Client: My target is a CRP-like cAMP-binding protein from Actinomycetes. What kind of site does it offer a nanobody?

Consultant: A mostly helical surface, with hydrophobic side chains bordered by charged residues and loops. Every structure and binding verdict here comes from computation, not experiment.

Client: The target sequence is: MADSADTADLLSHVDLFTGLSGRQLKRLADRSKEVRHDAGHEVTTEGALGLGFHLILDGEATVSQGGTTLRTLGPGDYFGEISMIDGRRRSATVTAETPLRAAYVSHATFEELLDQDPGFARGLLKVLCARLREAESRT

The starting nanobody, numbered sequentially rather than by an antibody scheme, is: QLQLVESGGGLVQAGGSLRLSCTASGSAALEGWFRQGPGKEREFVAVILVAFGITYYVDSVKGRFTISRDNAKNTLYLQMNSLKSEDTAVYYCAALDMSPDYKTYWGKGTRVTVSS

In silico complex, binder last:
């Protein structure tokens, strides 16, 4: 099982989580669960409700839509952050290409973190608001 | 392509109230209100994380403004109470959608003028 401090370090590089403090990253890592998927397993399926956030610790995965591969993911990459946030159905499929090991955070676990720690929500909203201002500047 | 249409702006006396509406053609992950006063930069007022119902406000409006959403109508509201002359601004409805690409949407704005 991955050390929580090592997982927190990896989480600090996720764009959405860059507004979180070290303690908040540690809490997110502590609430994560290590999951494993066999090669060939569709971890998320196009059209299905999202499963939540995955931070890949080991292995490789592909993201596809309509049968077309969009990108490949490896250790340190992540997926499902949008599903964790918005709770909406996914438009893409993520398939394990090798045995996949990941740190997983469900939508429900994320909701509990937001409820328990107002600072967590503040950190998230800082990043999201910055994205709104940044896009305005480009137009 | 998400479209946002604000309404409800107008002239109001200090201490009064006004309710802004923003009708959207769909929903997004984050929705909110920004404002731009005369000679000032556009500033954050209030936001809501739509999936969670969690709201956040700039300090200067806490306790006076309330953001809310009617999910069935895809309509965002800003109830503004105890209005001050410093609240005079063009108010913009904004939305951020993250799927599949990071996209932002802005309304054309609705003018609020608070008179002494």
């Amino acid at each position: 099982m991955a050390d929580s401090a090592d997982t927190a370090d990896l989480l600090s590089h996720v764009d959405l989580f860059t507004g979180l403090s070290g303690r908040q990253l540690k809490r997110l890592a502590d609430r994560s669960k290590e999951v494993r998927h066999d090669a060939g397993h569709e971890v998320t399926t196009e059209g299905a409700l999202g499963l939540g956030f995955h931070l890949i610790l080991d292995g490789e995965a592909t993201v596809s839509q309509g049968g077309t591969t969009l990108r490949t993911l490896g250790p340190g990459d992540y997926f499902g952050e949008i599903s964790m946030i918005d709770g909406r159905r996914r438009s893409a499929t993520v398939t394990a290409e090798t045995p996949l090991r990941a740190a997983y955070v469900s939508h429900a676990t994320f909701e509990e973190l937001l409820d328990q720690d107002p600072g967590f929500a503040r950190g998230l909203l800082k990043v999201l608001c910055a994205r709104l201002r940044e896009a305005e500047s480009r137009t | 392509q998400l479209q946002l249409v604000e309404s409800g702006g107008g002239l109001v006396q200090a201490g009064g109230s006004l309710r802004l509406s923003c009708t959207a053609s769909g929903s997004a992950a984050l929705e909110g209100w920004f404002r731009q006063g005369p000679g000032k930069e556009r500033e954050f007022v209030a936001v809501i994380l739509v999936a969670f119902g969690i709201t956040y406000y700039v300090d200067s409006v806490k306790g006076r403004f309330t953001i809310s959403r009617d999910n069935a109508k895809n309509t965002l509201y800003l109830q503004m109470n105890s209005l001050k002359s410093e609240d005079t601004a063009v108010y913009y409805c904004a939305a951020l959608d993250m799927s599949p690409d990071y996209k932002t949407y802005w309304g054309k704005g609705t003018r609020v003028t608070v008179s002494s």

The first design makes the binder replacements S27->F and F52->L. How does it fare?

Consultant: The pair is predicted to be damaging. At the start, binder F52 nestles among target I85, H107, F110, E111 and L114, while S27 grazes target R88. The altered nanobody cannot be placed reliably, so its contacts are unknown. Leucine may cover that patch less well, but either replacement could be responsible.

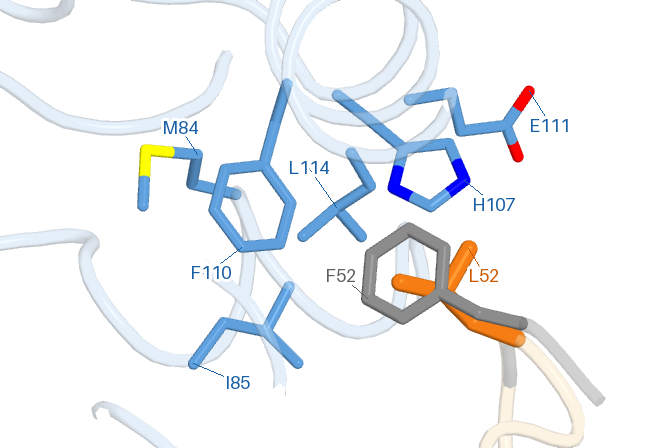
Binder F52->L beside target I85, H107, F110 and L114, with the old side chain gray, the new one orange and target residues blue. In every panel, a dashed line is a polar contact in that particular model; only those that persist from model to model count as bonds in the text.

Client: What about V47->F with F52->M?

Consultant: That is predicted to be severely damaging. Binder V47 originally rests against target L125, and no dependable binding arrangement emerges after the change. Phenylalanine might crowd that spot while methionine gives up the flat ring at 52, though the effects cannot be separated.

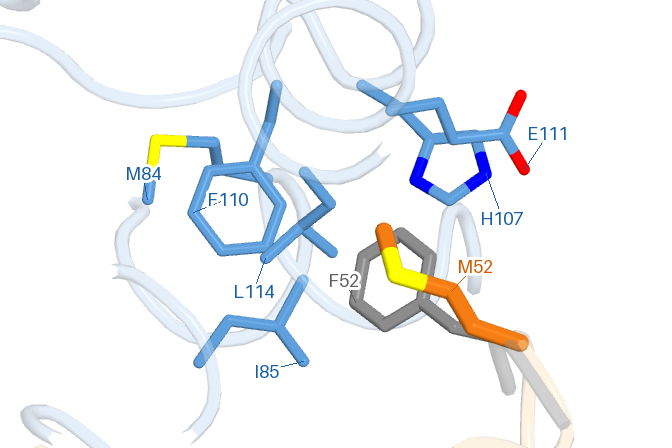
Binder F52->M near target I85, H107, F110 and L114.

Client: And F52->V together with M98->I?

Consultant: Against the start, this design is predicted to be damaging. Binder M98 lies against target I82, and F52 against the patch around F110. Both new side chains branch close to the backbone and may lack the reach, but the modelled complex is too uncertain to show it.

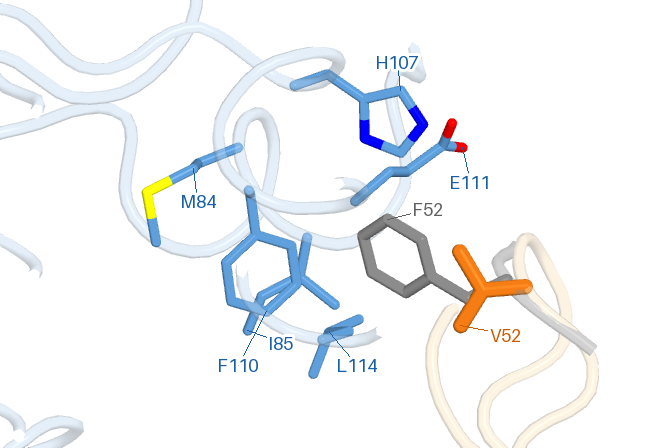
Binder F52->V with target I85, F110, E111 and L114.

Client: What does V47->Y do alone?

Consultant: It is predicted to be highly damaging. Valine's contact with target L125 gives way to a complex with no trustworthy geometry. Both designs with an aromatic residue at 47 fare badly, suggesting limited room there.

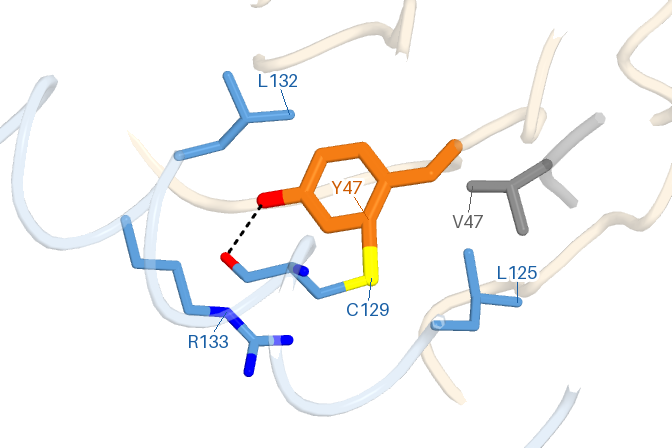
Binder V47->Y near target L125, C129, L132 and R133.

Client: Suppose we combine L49->Y and Y56->I.

Consultant: The combination is predicted to be damaging, so the starting nanobody remains the current lead. There, binder L49 brushes target L125 and L128, while Y56 lies against target R122 and L125 and hydrogen-bonds to R122. Isoleucine cannot make that bond, and tyrosine at 49 may be too bulky. Without a reliable new structure, both explanations are guesses.

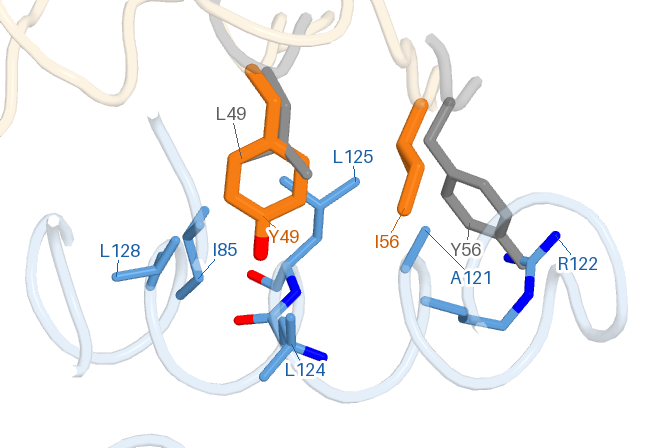
Binder L49->Y and Y56->I beside target R122, L125 and L128.

Client: How about Y102->M and T104->L?

Consultant: These are predicted to be damaging together. Binder Y102 starts against target R131, and T104 against target L132 and A135. Both replacements remove a hydroxyl, which may suit this partly polar helix end poorly, but where the new side chains settle is unresolved.

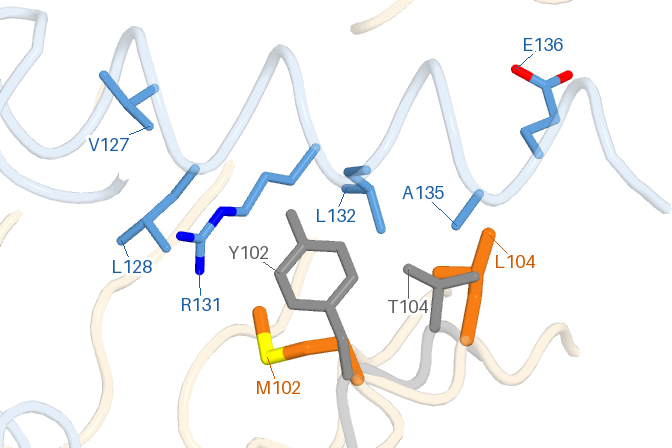
Binder Y102->M and T104->L near target R131, L132, A135 and E136.

Client: What happens with F52->Y?

Consultant: This replacement is predicted to be advantageous, and the design becomes the current lead. Binder Y52 keeps the ring's contacts with target I85, F110, E111 and L114, trades packing against H107 for M84, and hydrogen-bonds to the M84 backbone. The added hydroxyl plausibly anchors a ring that already fits. Elsewhere, binder L30 gains contact with target C129, and binder Y56 loses its bond to R122.

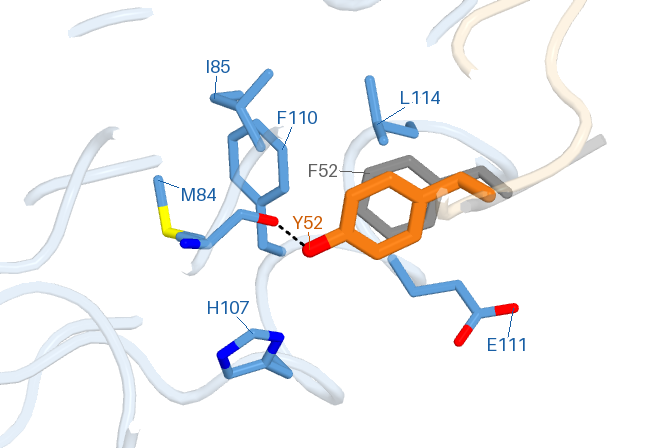
Binder F52->Y among target M84, I85, H107 and F110.

Client: On that background, what of K103->T and T104->S?

Consultant: They are predicted to be strongly advantageous, and both join Y52 in the current lead. Binder K103 has no lasting target contact, and T103 only skims target A135. Binder S104 keeps threonine's contacts with target L132 and A135 and adds hydrogen bonds to the backbone of L132 and E136. Shedding a methyl group may let the hydroxyl approach the helix end, although neither replacement is tested alone.

Binder D97 also stops sitting close to the like-charged target D86, which could help. Meanwhile, binder R42 loses its packing against target E136, and binder Y102 a hydrogen bond to target D15.

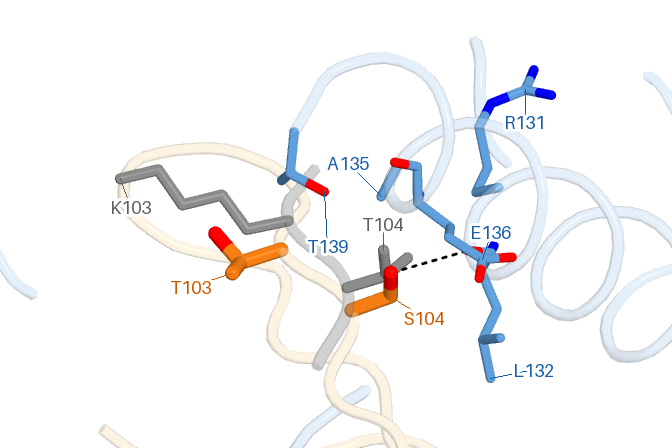
Binder K103->T and T104->S beside target L132, A135 and E136.

Client: How does Y52->N with Y56->W compare?

Consultant: It is predicted to be very damaging. Binder N52 loses the bond to target M84 and the surrounding packing, leaving a faint contact with I85. Binder W56 keeps only target L125, where tyrosine also reaches R122 and K126. The binder's links to target D86 and R88 through S27, A29 and D97 disappear too, although the Y102 bond returns. Such scattered losses suggest that the whole nanobody shifts.

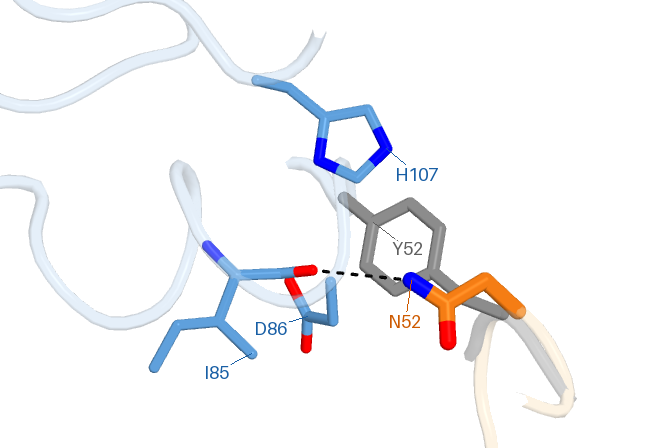
Binder Y52->N near target I85, D86 and H107, with the old binder laid onto the new pose.

Client: And Y52->F, with everything else in the current lead kept?

Consultant: The reversal is predicted to be heavily damaging. Binder F52 still lies against target I85, H107, F110, E111 and L114, but cannot hydrogen-bond to the M84 backbone. Binder D97 again approaches target D86, and the Y102 bond reappears. Since only a hydroxyl is removed, this is the clearest evidence for its value in the predictions.

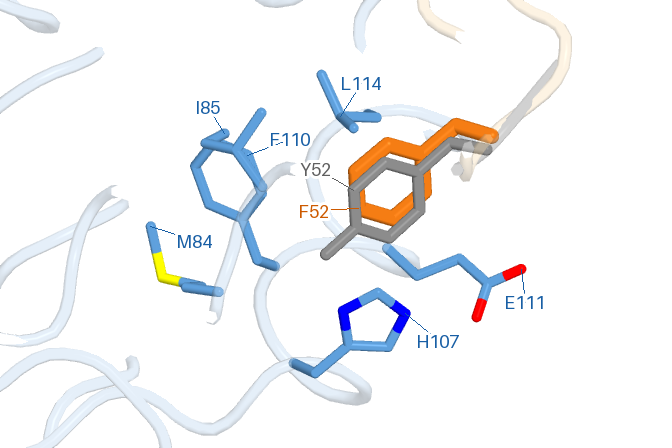
Binder Y52->F among target M84, I85, H107 and F110.

Client: What about Y52->L plus M98->L?

Consultant: That design is predicted to be damaging. Binder L52 makes only glancing contact with target M84, I85, E111 and L114, without the backbone bond. Binder L98 retains methionine's contacts with target I82, I85 and L128 but loses L16. The larger contact loss at 52 makes it the likelier cause.

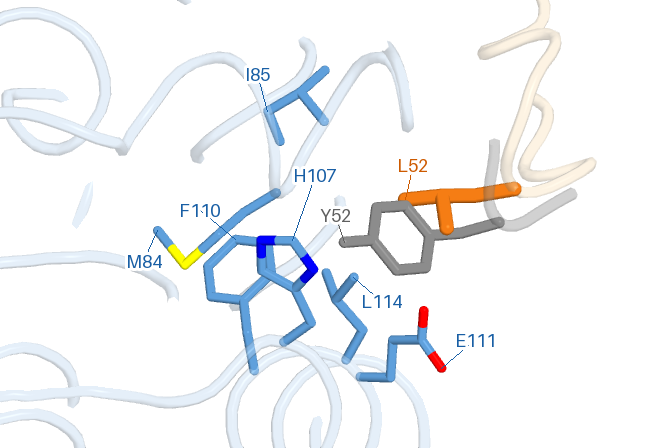
Binder Y52->L near target M84, I85, E111 and L114.

Client: What comes of A51->G and S99->A?

Consultant: Together they are predicted to be damaging. Binder A51 leans on target D86, whereas glycine holds no steady contact. Binder S99 lightly touches target I82 and S91, and alanine keeps only the I82 contact. The missing methyl at 51 or a looser glycine loop may matter, but position 99 could contribute.

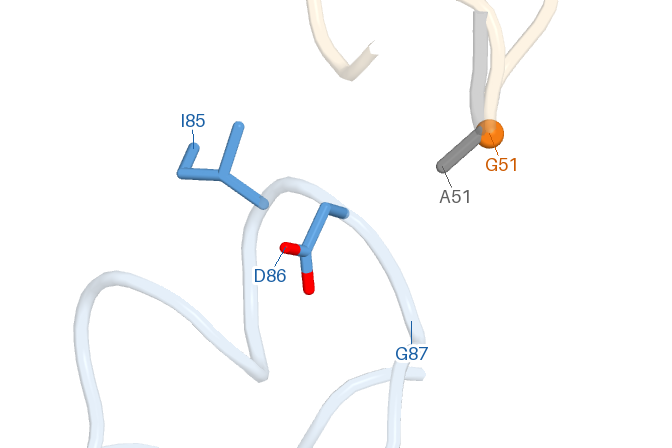
Binder A51->G beside target I85, D86 and G87.

Client: And D97->E with M98->L?

Consultant: This pair is predicted to be advantageous, so both enter the current lead. Binder E97 preserves the salt bridge to target R88, and L98 stays against target I82, I85 and L128 while giving up L16. Binder Y102 now meets target L16 and hydrogen-bonds to D15, and binder T103 reaches target R138.

In exchange, binder R42 loses its salt bridge to target E136, and S104 loses its packing against A135 and its side-chain bond to the E136 backbone. Glutamate's extra length may let the loop settle differently, but the contacts do not clearly explain the gain or assign it to either replacement.

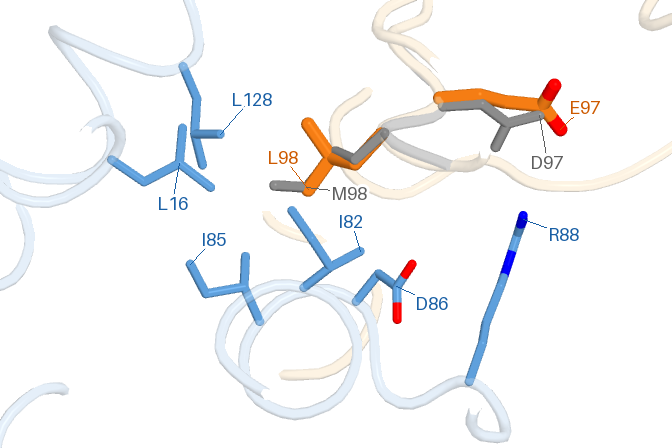
Binder D97->E and M98->L with target L16, I82, I85, R88 and L128.

Client: How do Y52->T and Y102->D fare?

Consultant: They are predicted to be severely damaging. In the current lead, binder Y52 hydrogen-bonds to target H107 as well as the M84 backbone, while threonine keeps only a contact with E111. Binder D102 forms a salt bridge with target R131, but gives up tyrosine's bond to D15 and its packing against L16 and R131. The new charge pair apparently cannot make up for the lost rings.

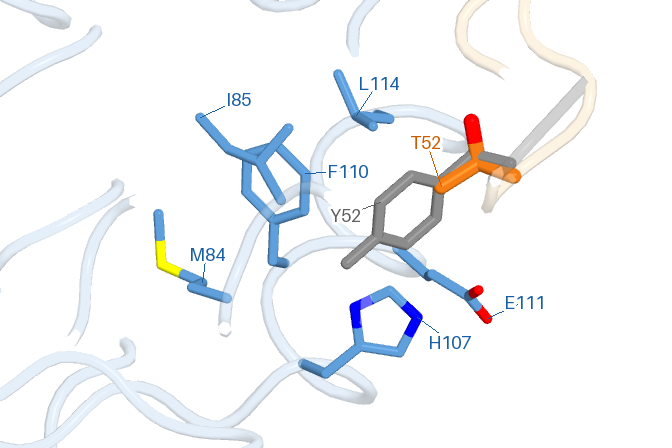
Binder Y52->T near target M84, H107, F110 and E111.

Client: What about Y52->I by itself?

Consultant: It is predicted to be strongly damaging. Binder I52 retains only target L114 and makes neither hydrogen bond. Farther away, binder Y102, T103 and S104 lose contacts with target L16, R138 and E136, respectively. Hydrophobic character alone seems insufficient at 52.

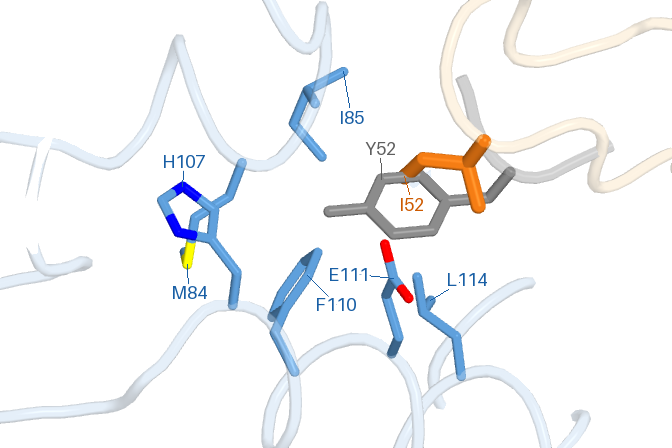
Binder Y52->I among target M84, H107, F110 and L114.

Client: Which design comes out best overall?

Consultant: The one carrying F52->Y, D97->E, M98->L, K103->T and T104->S. That set is predicted to be strongly advantageous over the start, with a confidently modelled interface.

Its sequence is: QLQLVESGGGLVQAGGSLRLSCTASGSAALEGWFRQGPGKEREFVAVILVAYGITYYVDSVKGRFTISRDNAKNTLYLQMNSLKSEDTAVYYCAALELSPDYTSYWGKGTRVTVSS

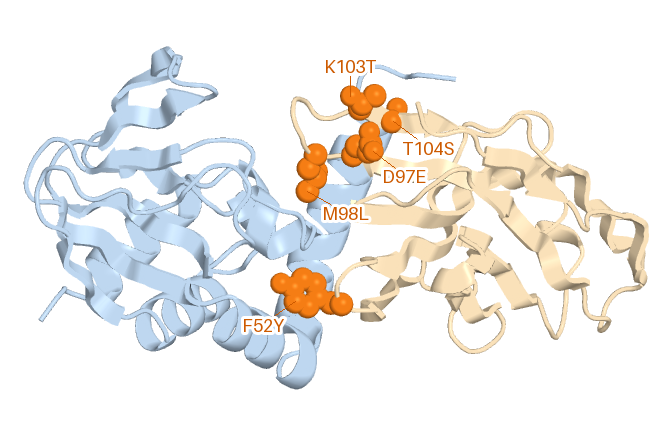
The whole final complex, with the target pale blue, the binder pale orange and side chains that differ from the start as orange spheres.

Client: So what does this target want from a binder?

Consultant: Most clearly, the predictions favor tyrosine at binder 52, with its ring against target I85, F110 and L114 and its hydroxyl within reach of the M84 backbone. They also favor small polar residues at 103 and 104, beside the target stretch from L132 to R138. Glutamate at 97, facing target R88, is favored along with leucine at 98 against target I82, I85 and L128. These last preferences are supported only as pairs.

Around them, binder L30, F34, F44, L49, I54, Y56, L96 and W106 cover the target helix bearing L125, L128, C129 and L132 with aliphatic and aromatic side chains, while Y102 spans target D15, L16 and R131.

The predictions argue against losing the ring or hydroxyl at 52 and against aromatic bulk at 47. More tentatively, because the evidence comes from paired replacements, they favor leaving binder A51, Y56 and Y102 in place.